The surface that this nanobody covered in the models was a patchwork of helices, strands and loops, with hydrophobic side chains lying among polar groups and exposed backbone. It belongs to an ABC transporter ATPase from Bacteroidota, and the sequence used may represent just one domain of that protein. Every structure here was computed, and every effect on binding was a judgement from a predicted interface, not a measurement.

Target sequence: MYVAFENISPSARVWVYQTERLLSSDETAFVGQYLQQQIEQWAAHGAPLLGAFQIIQNRFIIVAADEQQNAASGCSIDASGRWFKELGQHLNISFFDRSIAYFKGDTIETVEMLKIRGLVTSGEITPETPIVNTLVATVAEFQEKWTLPAGESWMARYFKQLV

Starting nanobody: QVQLVETGGGLVQAGGSLRLSCAASGRPIFVFTTAWFRQAPGTEREFVALIDVDGNIKYADSVKGRFVISRDNDKNMAYLQMNSLKSEDTAIYYCGAVNFIFTSGSAAASNILYWGQGTQVTVSS

Backbone model:
């Protein structure tokens, strides 16, 4: 069952999909319509799941499910993964990009994990650089920790000196 | 830690204009949805306007066409330009921030993570 994202429980589980390129306005609208239809039919163990989504900056899709009524376990993850595989085939885009997203000024840039140290060395990423935290697992975490300064995230190790 | 500080409130005559400012610190303002709320004595905080992380703007019906929300990412500021003020606009105005997009065309105060201290706007007839 679909609900507006602002009305789902803060304890609801989330997972994040990231596109390899920006979605156009038409593509964003199509994705939104498709996801609403899929979430309306969403169920676990034969019972409906309460679900929501957000599309942020034409690149990130946050899907949420309320586990208080039903376990939104591996079956729920598998279902949403199939939606994005189907969407990706239709739109000719991957929704499973694993690049790290960071802010360069007020715009988002991405980088492969293996290349992060180069950007730290060059000063393009500093401890104050906001990064997108795609590891958020609940609506509450998304609300509080969607972006973090790189120095206050899992990237902190790139800025520490050996004791 | 995010801090929001409102300024620009004051006394203004009906039909006049006033510009409110919200200074953000601790995080860049462009990573949040920024919203303005207001509260008159004996009422709950009421949604006024928002600008989301994608730059989409929404207004409460009572202020649409009279108020303009904006933000300046370089100055880490959000603004509320209030024109054609009416006595019913008298309230404490609050700046708020949150990480998500509101799909309903308004926001509830309970969804706001960070609040400013508020600034008084008084419209005399």
């Amino acid at each position: 069952m679909y609900v507006a994202f602002e009305n789902i429980s803060p304890s609801a589980r989330v997972w994040v999909y990231q596109t390899e390129r920006l979605l156009s306005s038409d593509e964003t609208a199509f994705v939104g319509q498709y996801l609403q239809q899929q979430i309306e039919q969403w169920a676990a163990h034969g019972a409906p799941l309460l679900g929501a989504f957000q599309i942020i900056q034409n690149r990130f899709i946050i899907v949420a499910a309320d586990e208080q009524q039903n376990a939104a376990s591996g079956c729920s993850i598998d279902a949403s993964g199939r939606w994005f595989k189907e969407l990706g085939q239709h739109l000719n885009i991957s929704f499973f990009d694993r690049s790290i997203a960071y802010f360069k000024g007020d715009t988002i840039e991405t980088v492969e994990m293996l290349k992060i140290r180069g950007l730290v060395t060059s000063g393009e990423i500093t401890p104050e650089t906001p990064i997108v935290n795609t590891l958020v697992a609940t609506v509450a975490e998304f609300q509080e920790k969607w972006t973090l300064p790189a120095g206050e995230s899992w990237m902190a190790r790139y800025f520490k000196q050996l004791v | 830690q995010v801090q929001l500080v409102e300024t620009g409130g004051g006394l203004v005559q009906a039909g006049g204009s006033l510009r409110l400012s919200c200074a953000a610190s601790g995080r860049p303002i462009f990573v949040f949805t920024t919203a303005w709320f207001r509260q008159a004595p004996g009422t709950e905080r009421e949604f006024v306007a928002l600008i989301d992380v994608d730059g989409n703007i929404k207004y409460a019906d009572s202020v649409k066409g009279r108020f303009v929300i904006s933000r300046d990412n370089d100055k880490n500021m959000a603004y509320l330009q209030m024109n054609s003020l009416k006595s019913e606009d008298t309230a404490i105005y609050y700046c708020g921030a949150v990480n998500f997009i509101f799909t309903s065309g308004s926001a509830a105060a309970s969804n706001i993570l960070y609040w400013g201290q508020g600034t008084q706007v008084t419209v005399s007839s």

Residues are numbered sequentially along each chain, without an antibody numbering scheme. At the outset, the binder's first variable loop, CDR1, lay over the target's Phe103, Gly105, Asp106, Pro130, Thr147 and Pro149. CDR2 met the target's Gln57, while CDR3 reached Gln54 and the helical segments around Glu6 and Gln143. Each step was made on the current lead, the best design up to that point, and compared with it.

## Step 1: Pro28Asp

For the Pro28Asp variant, we expected much weaker binding than for the starting design. The binder's Pro28, in CDR1, had rested against the target's Pro130. With aspartate there, the complex could not be modelled reliably, so there were no new contacts to interpret. A charge may have suited this nonpolar spot poorly, or the loop may have needed proline's rigidity. The replacement was dropped.

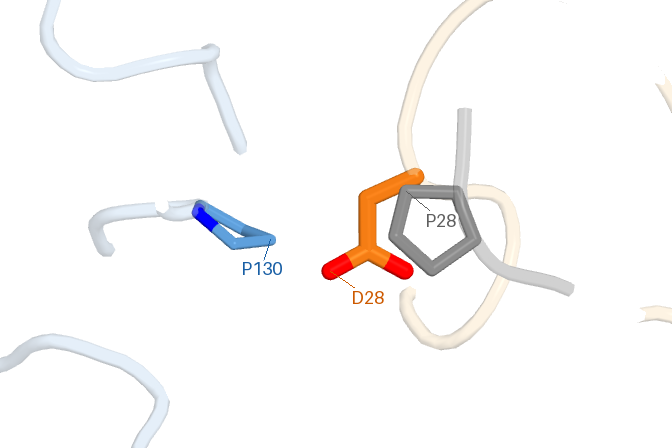
Pro28Asp overlaid on the earlier design's pose near target Pro130, with the old side chain in gray, the new one in orange and target residues in blue. Dashes in these pictures mark polar contacts in a single prediction; a bond that most other predictions lack is treated as absent in the text.

## Step 2: Val31Leu

After Val31Leu, the binder was predicted to hold the target more tightly than the starting design did. Valine and leucine at this CDR1 position touched the same target residues: Phe103, Pro130 and Thr147. Leucine is one carbon larger and plausibly filled this mostly hydrophobic patch better.

Elsewhere, the binder's Val53 gained contact with target Ile56 and its Asn111 formed a hydrogen bond to the backbone of target Glu6, while its Pro28 left target Pro130. This variant became the current lead.

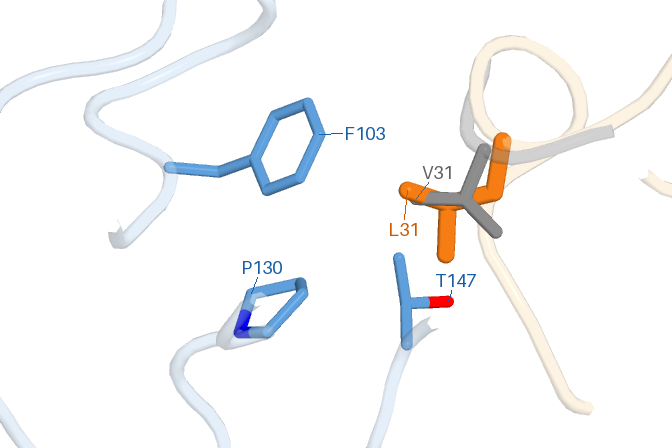
Val31Leu beside the target's Phe103, Pro130 and Thr147.

## Step 3: Phe102Gln

Phe102Gln appeared detrimental to predicted binding. The binder's Phe102, in CDR3, had lain against the target's Glu6, whereas glutamine only grazed Glu6 and Gln54. Binder Val53 also lost target Ile56, and binder Asn99 lost a hydrogen bond to the backbone of target Phe142. Even a charged residue such as glutamate has methylene groups to pack against, and a broad ring probably covered them better than a flexible amide. Phenylalanine stayed.

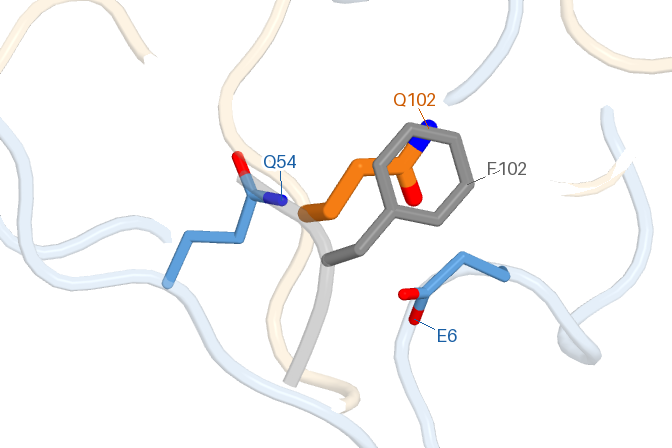
Phe102Gln with the target's Glu6 and Gln54.

## Step 4: Ser110Lys

With Ser110Lys, we expected stronger binding than with the current lead. Ser110, in the binder's CDR3, had made no consistent contact with the target, and lysine merely brushed the target's Asn7. So light a touch did not explain the gain. A positive charge may have been welcome near acidic target residues such as Glu6, but no salt bridge was seen. Lys110 was carried forward alongside Leu31.

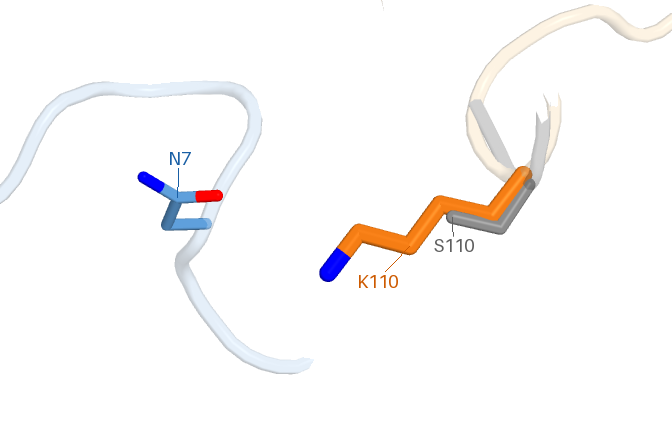
Ser110Lys near the target's Asn7.

## Step 5: Thr103Ser

After Thr103Ser, the modelled grip on the target was about as tight as the current lead's. Both residues at this CDR3 position formed hydrogen bonds to the target's Glu6, through backbone and side chain alike. Serine keeps threonine's hydroxyl and lacks only its methyl group, which apparently contributed little. With nothing gained, the lead kept threonine.

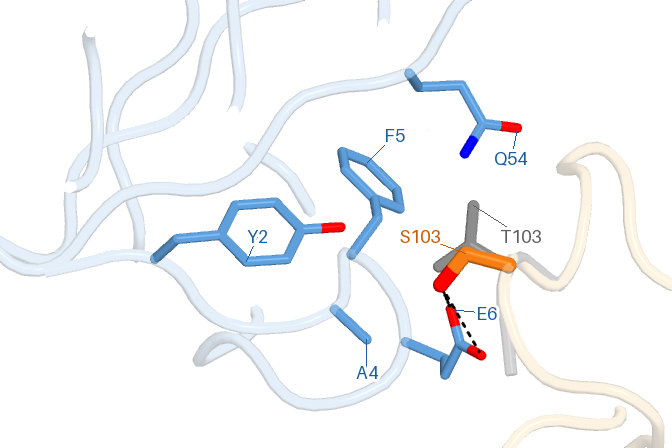
Thr103Ser among the target's Tyr2, Ala4, Phe5, Glu6 and Gln54.

## Step 6: Arg27Ile

Arg27Ile appeared highly detrimental to computed binding. In the current lead, Arg27 of the binder's CDR1 formed hydrogen bonds to both the backbone and the side chain of the target's Thr147. Isoleucine, shorter and without a side-chain donor, made no lasting contact.

The binder's Phe30, Leu31 and Val53 also lost contact with the target's Gly105, Pro130 and Ile56, respectively, although binder Asn99 gained target Phe142. Arginine thus seemed to help seat the whole of CDR1, and it was retained.

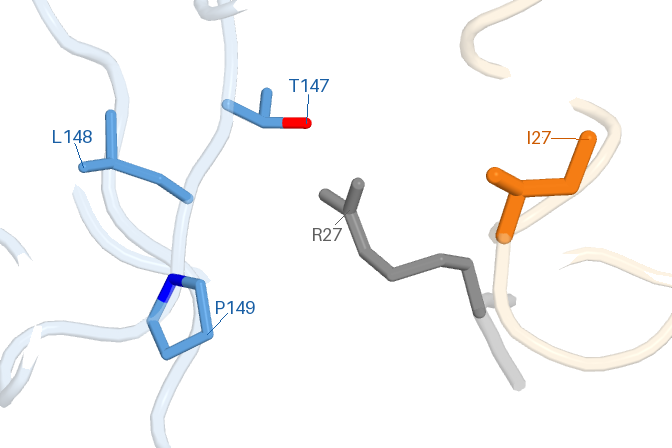
Arg27Ile beside the target's Thr147, Leu148 and Pro149.

## Step 7: Phe30Tyr + Val98Thr

For the Phe30Tyr + Val98Thr variant, we expected far stronger binding than for the current lead. In CDR1, tyrosine preserved phenylalanine's contacts with the target's Phe103, Gly105 and Asp106 and added a hydrogen bond to the backbone of Gly105. A ring tipped with a hydroxyl suits a site where an aromatic residue borders exposed loop backbone. At binder position 98, in CDR3, neither valine nor threonine regularly touched the target.

Other contacts shifted too. Binder Val53 moved from target Ile56 to Gln57, binder Asn99 traded packing against target Gln143 for Phe142 and Trp146, and binder Ile101 lost target Ile56. The new hydrogen bond was an attractive explanation, but Thr98 could have influenced the shape of CDR3, and neither replacement was tried alone. Both entered the current lead.

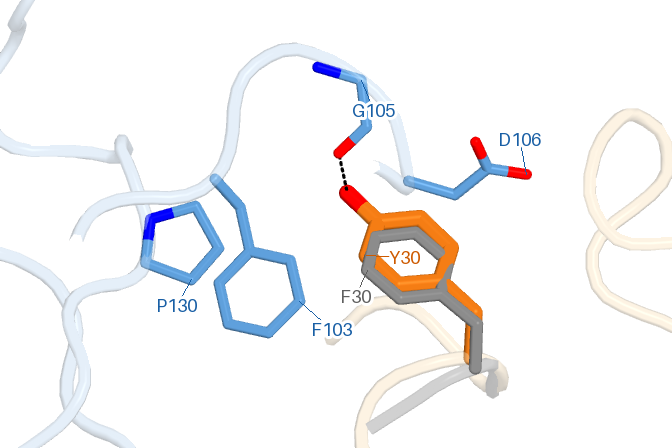
Phe30Tyr with the target's Phe103, Gly105, Asp106 and Pro130.

## Step 8: Leu31Ala

After Leu31Ala, the binder was predicted to hold on far more loosely than the current lead. Leucine had spanned the target's Phe103, Pro130 and Thr147. Alanine packed against Phe103 alone, though its backbone formed a hydrogen bond to Thr147.

The binder's Pro28, Phe100 and Ile101 picked up contacts with the target's Pro130, Val139 and Ile56, respectively, but these evidently did not compensate. Together with step 2, this suggested that the patch rewarded hydrophobic bulk at least up to the size of leucine, which stayed.

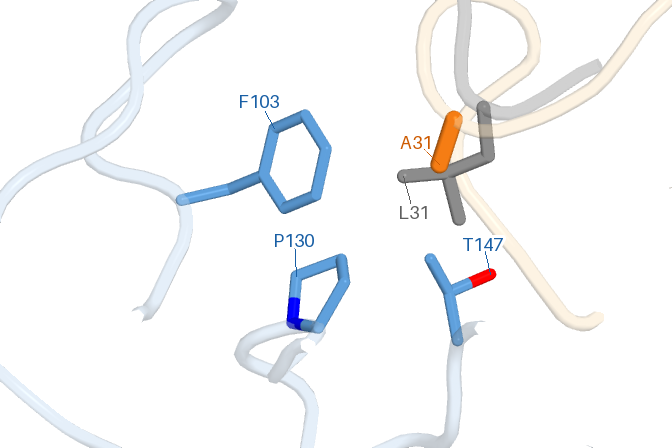
Leu31Ala beside the target's Phe103, Pro130 and Thr147.

## Step 9: Asp54Val

Asp54Val appeared very harmful to predicted binding. The binder's Asp54, in CDR2, had leaned against the target's Gln57 and formed a hydrogen bond to its backbone. Valine kept the packing but lost the bond, and binder Ile101 no longer packed against target Gln54. A similarly sized side chain was therefore not enough, probably because the target's backbone needed a polar partner here. Aspartate was kept.

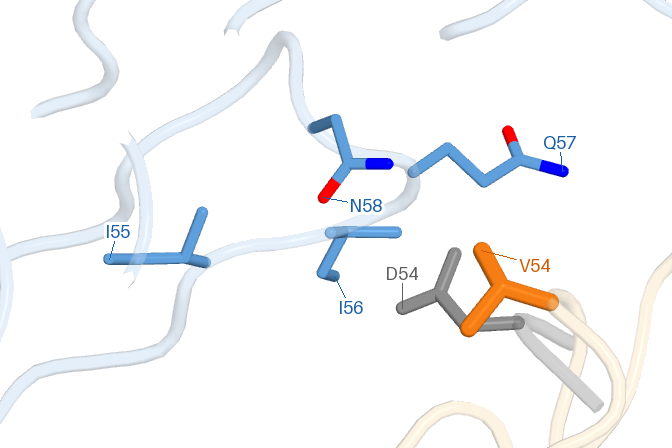
Asp54Val near the target's Ile55, Ile56, Gln57 and Asn58.

## Step 10: Leu31Lys

For Leu31Lys, we expected binding far below that of the current lead. Leucine's contacts with the target's Phe103, Pro130 and Thr147 gave way to a complex too uncertain to read. Lysine has ample length, but burying its charged tip in a largely nonpolar patch would be costly. Hydrophobic character seemed to matter here as well as size, and the lead was unchanged.

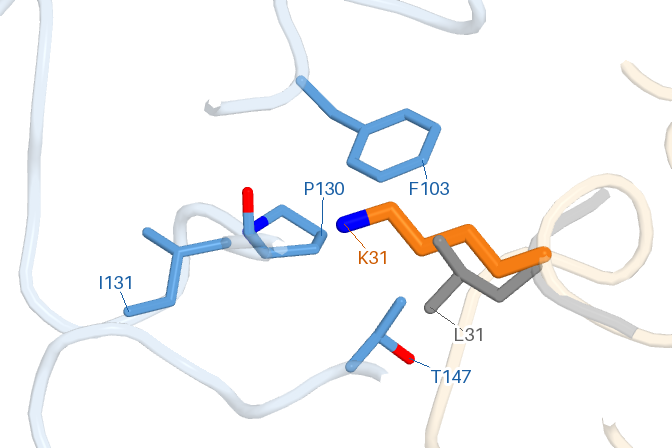
Leu31Lys overlaid on the earlier design's pose, with the target's Phe103, Pro130, Ile131 and Thr147.

## Step 11: Asp54Pro

After Asp54Pro, the modelled hold on the target was much looser than the current lead's. Proline kept neither aspartate's hydrogen bond nor its packing with the target's Gln57. The binder's framework residue Asn73 also lost its hydrogen bond to target Asp106, while binder Asn99 and Phe100 gained contacts with target Gln143 and Val139, respectively.

Proline may have distorted CDR2, but the simplest explanation shared with valine was the lack of a hydrogen-bonding side chain. This replacement was also discarded.

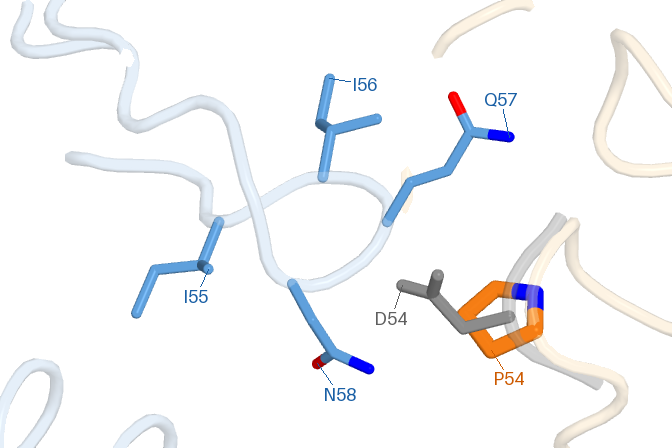
Asp54Pro near the target's Ile55, Ile56, Gln57 and Asn58.

## Step 12: Asn99Gln + Ile101His

Asn99Gln + Ile101His appeared strongly detrimental to computed binding. In the binder's CDR3, Asn99 had formed hydrogen bonds to the backbone of the target's Phe142 and Gln143. The longer glutamine still touched Phe142 and Trp146 and also packed against Gln143, but its hydrogen bond went to Thr147 instead.

Histidine kept Ile101's backbone hydrogen bond to target Gln54, while its side chain shifted from Gln54 to Ile56. Binder Phe100 gained target Val139. Either the overreaching amide or the new ring could have been responsible, and the pair was set aside.

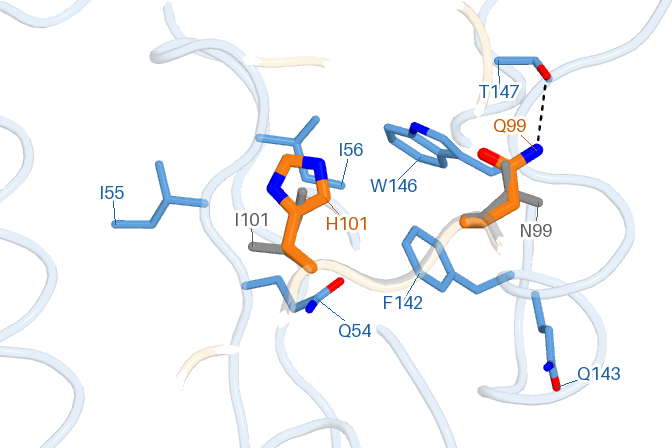
Asn99Gln + Ile101His with the target's Gln54, Ile55, Ile56, Phe142, Gln143, Trp146 and Thr147.

## Step 13: Ile101Tyr

With Ile101Tyr, we expected weaker binding than with the current lead. Like histidine, tyrosine preserved the backbone hydrogen bond to the target's Gln54 but exchanged packing against Gln54 for Ile56, and binder Phe100 again reached target Val139. A rigid ring apparently fitted this strand less well than a branched aliphatic chain. Isoleucine remained.

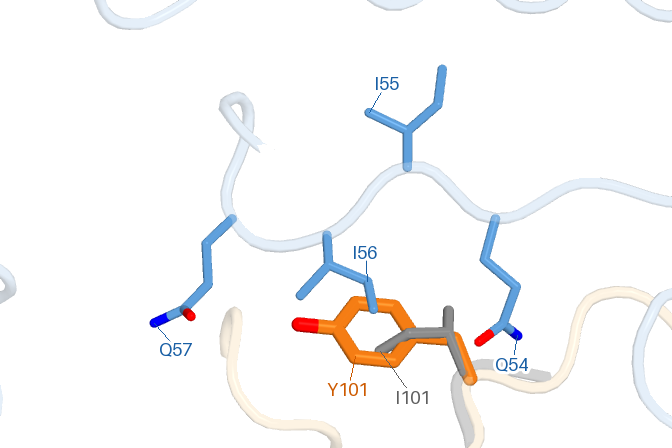
Ile101Tyr along the target's Gln54, Ile55, Ile56 and Gln57.

## Step 14: Tyr30Glu

After Tyr30Glu, the binder was predicted to grip far less tightly than the current lead. Tyrosine's packing against the target's Phe103, Gly105 and Asp106 disappeared, as did its hydrogen bond to Gly105. Glutamate instead placed a negative charge close to the target's negatively charged Asp106.

The binder's Leu31, Val53 and Ile101 also lost packing against the target's Thr147, Gln57 and Gln54, respectively. Repulsion and the missing ring probably both contributed, and tyrosine was kept.

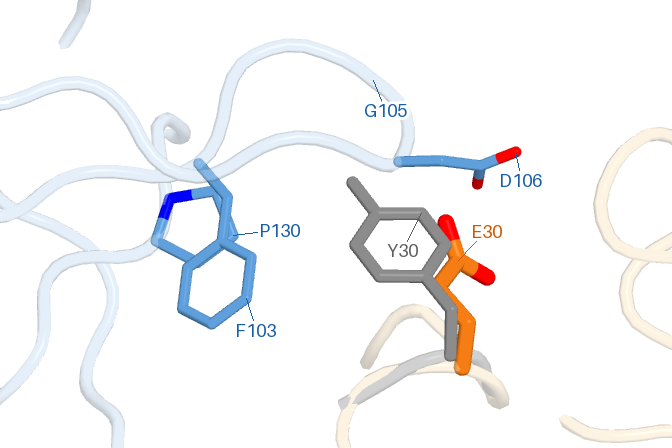
Tyr30Glu with the target's Phe103, Gly105, Asp106 and Pro130.

## Step 15: Ile101Leu

Ile101Leu appeared inconsequential for predicted binding. Leucine kept both the backbone hydrogen bond and the packing with the target's Gln54, and it also reached Ile56. Since tyrosine had touched Ile56 too, the comparison suggested that staying against Gln54 mattered more than gaining that contact. The lead retained isoleucine.

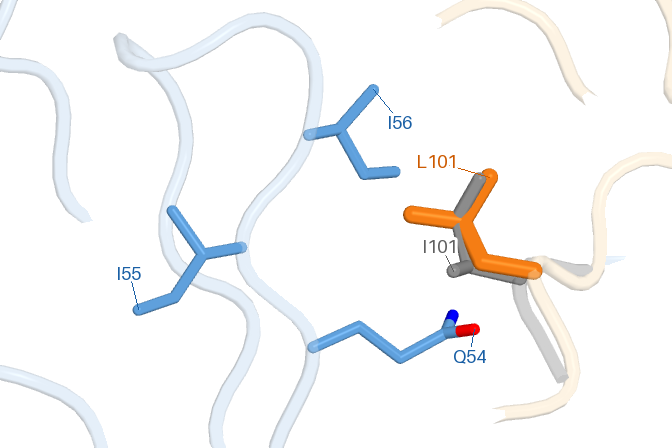
Ile101Leu along the target's Gln54, Ile55 and Ile56.

## The resulting design

The best design overall came from step 7. It carried Phe30Tyr + Val31Leu + Val98Thr + Ser110Lys, had a confidently modelled interface, and was predicted to bind far better than the starting nanobody.

Final sequence: QVQLVETGGGLVQAGGSLRLSCAASGRPIYLFTTAWFRQAPGTEREFVALIDVDGNIKYADSVKGRFVISRDNDKNMAYLQMNSLKSEDTAIYYCGATNFIFTSGSAAAKNILYWGQGTQVTVSS

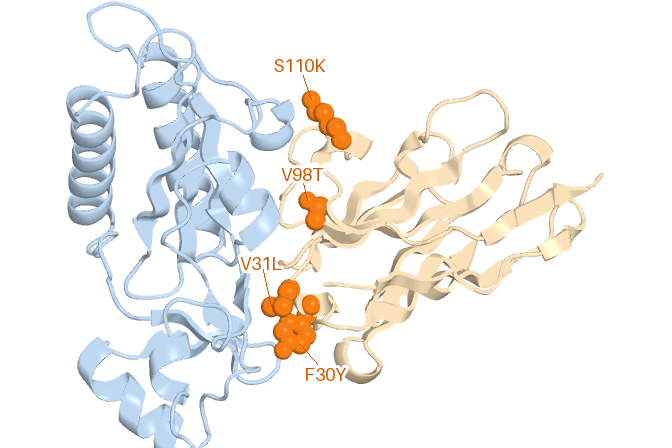
The whole final complex, with the target in pale blue, the binder in pale orange and the side chains that differ from the start as orange spheres.

In CDR1, the predictions favored a long hydrogen-bond donor, Arg27, for the target's Thr147, and a sizeable hydrophobic residue, Leu31, for the patch around target Phe103 and Pro130. Binder position 30 suited an aromatic ring, with tyrosine, introduced together with Thr98, also bonding to target Gly105. In CDR2, they favored a polar side chain, Asp54, able to engage the backbone of target Gln57.

In CDR3, the preferred arrangement had the short amide of Asn99 at the backbone of target Phe142 and Gln143, isoleucine or leucine at 101 against target Gln54, and Phe102 and a small hydroxyl residue at 103 beside target Glu6. Lys110 was favored for unclear reasons. The binder's Asn73, Phe100, Ser104 and Asn111 also contributed contacts but were never varied.

The predictions argued against acidic residues at binder positions 28 and 30, a tiny or charged side chain at 31, and an aromatic ring at 101. They also disfavored giving up the ring at 102, or trading the hydrogen-bonding side chains at 27 and 54 for nonpolar ones.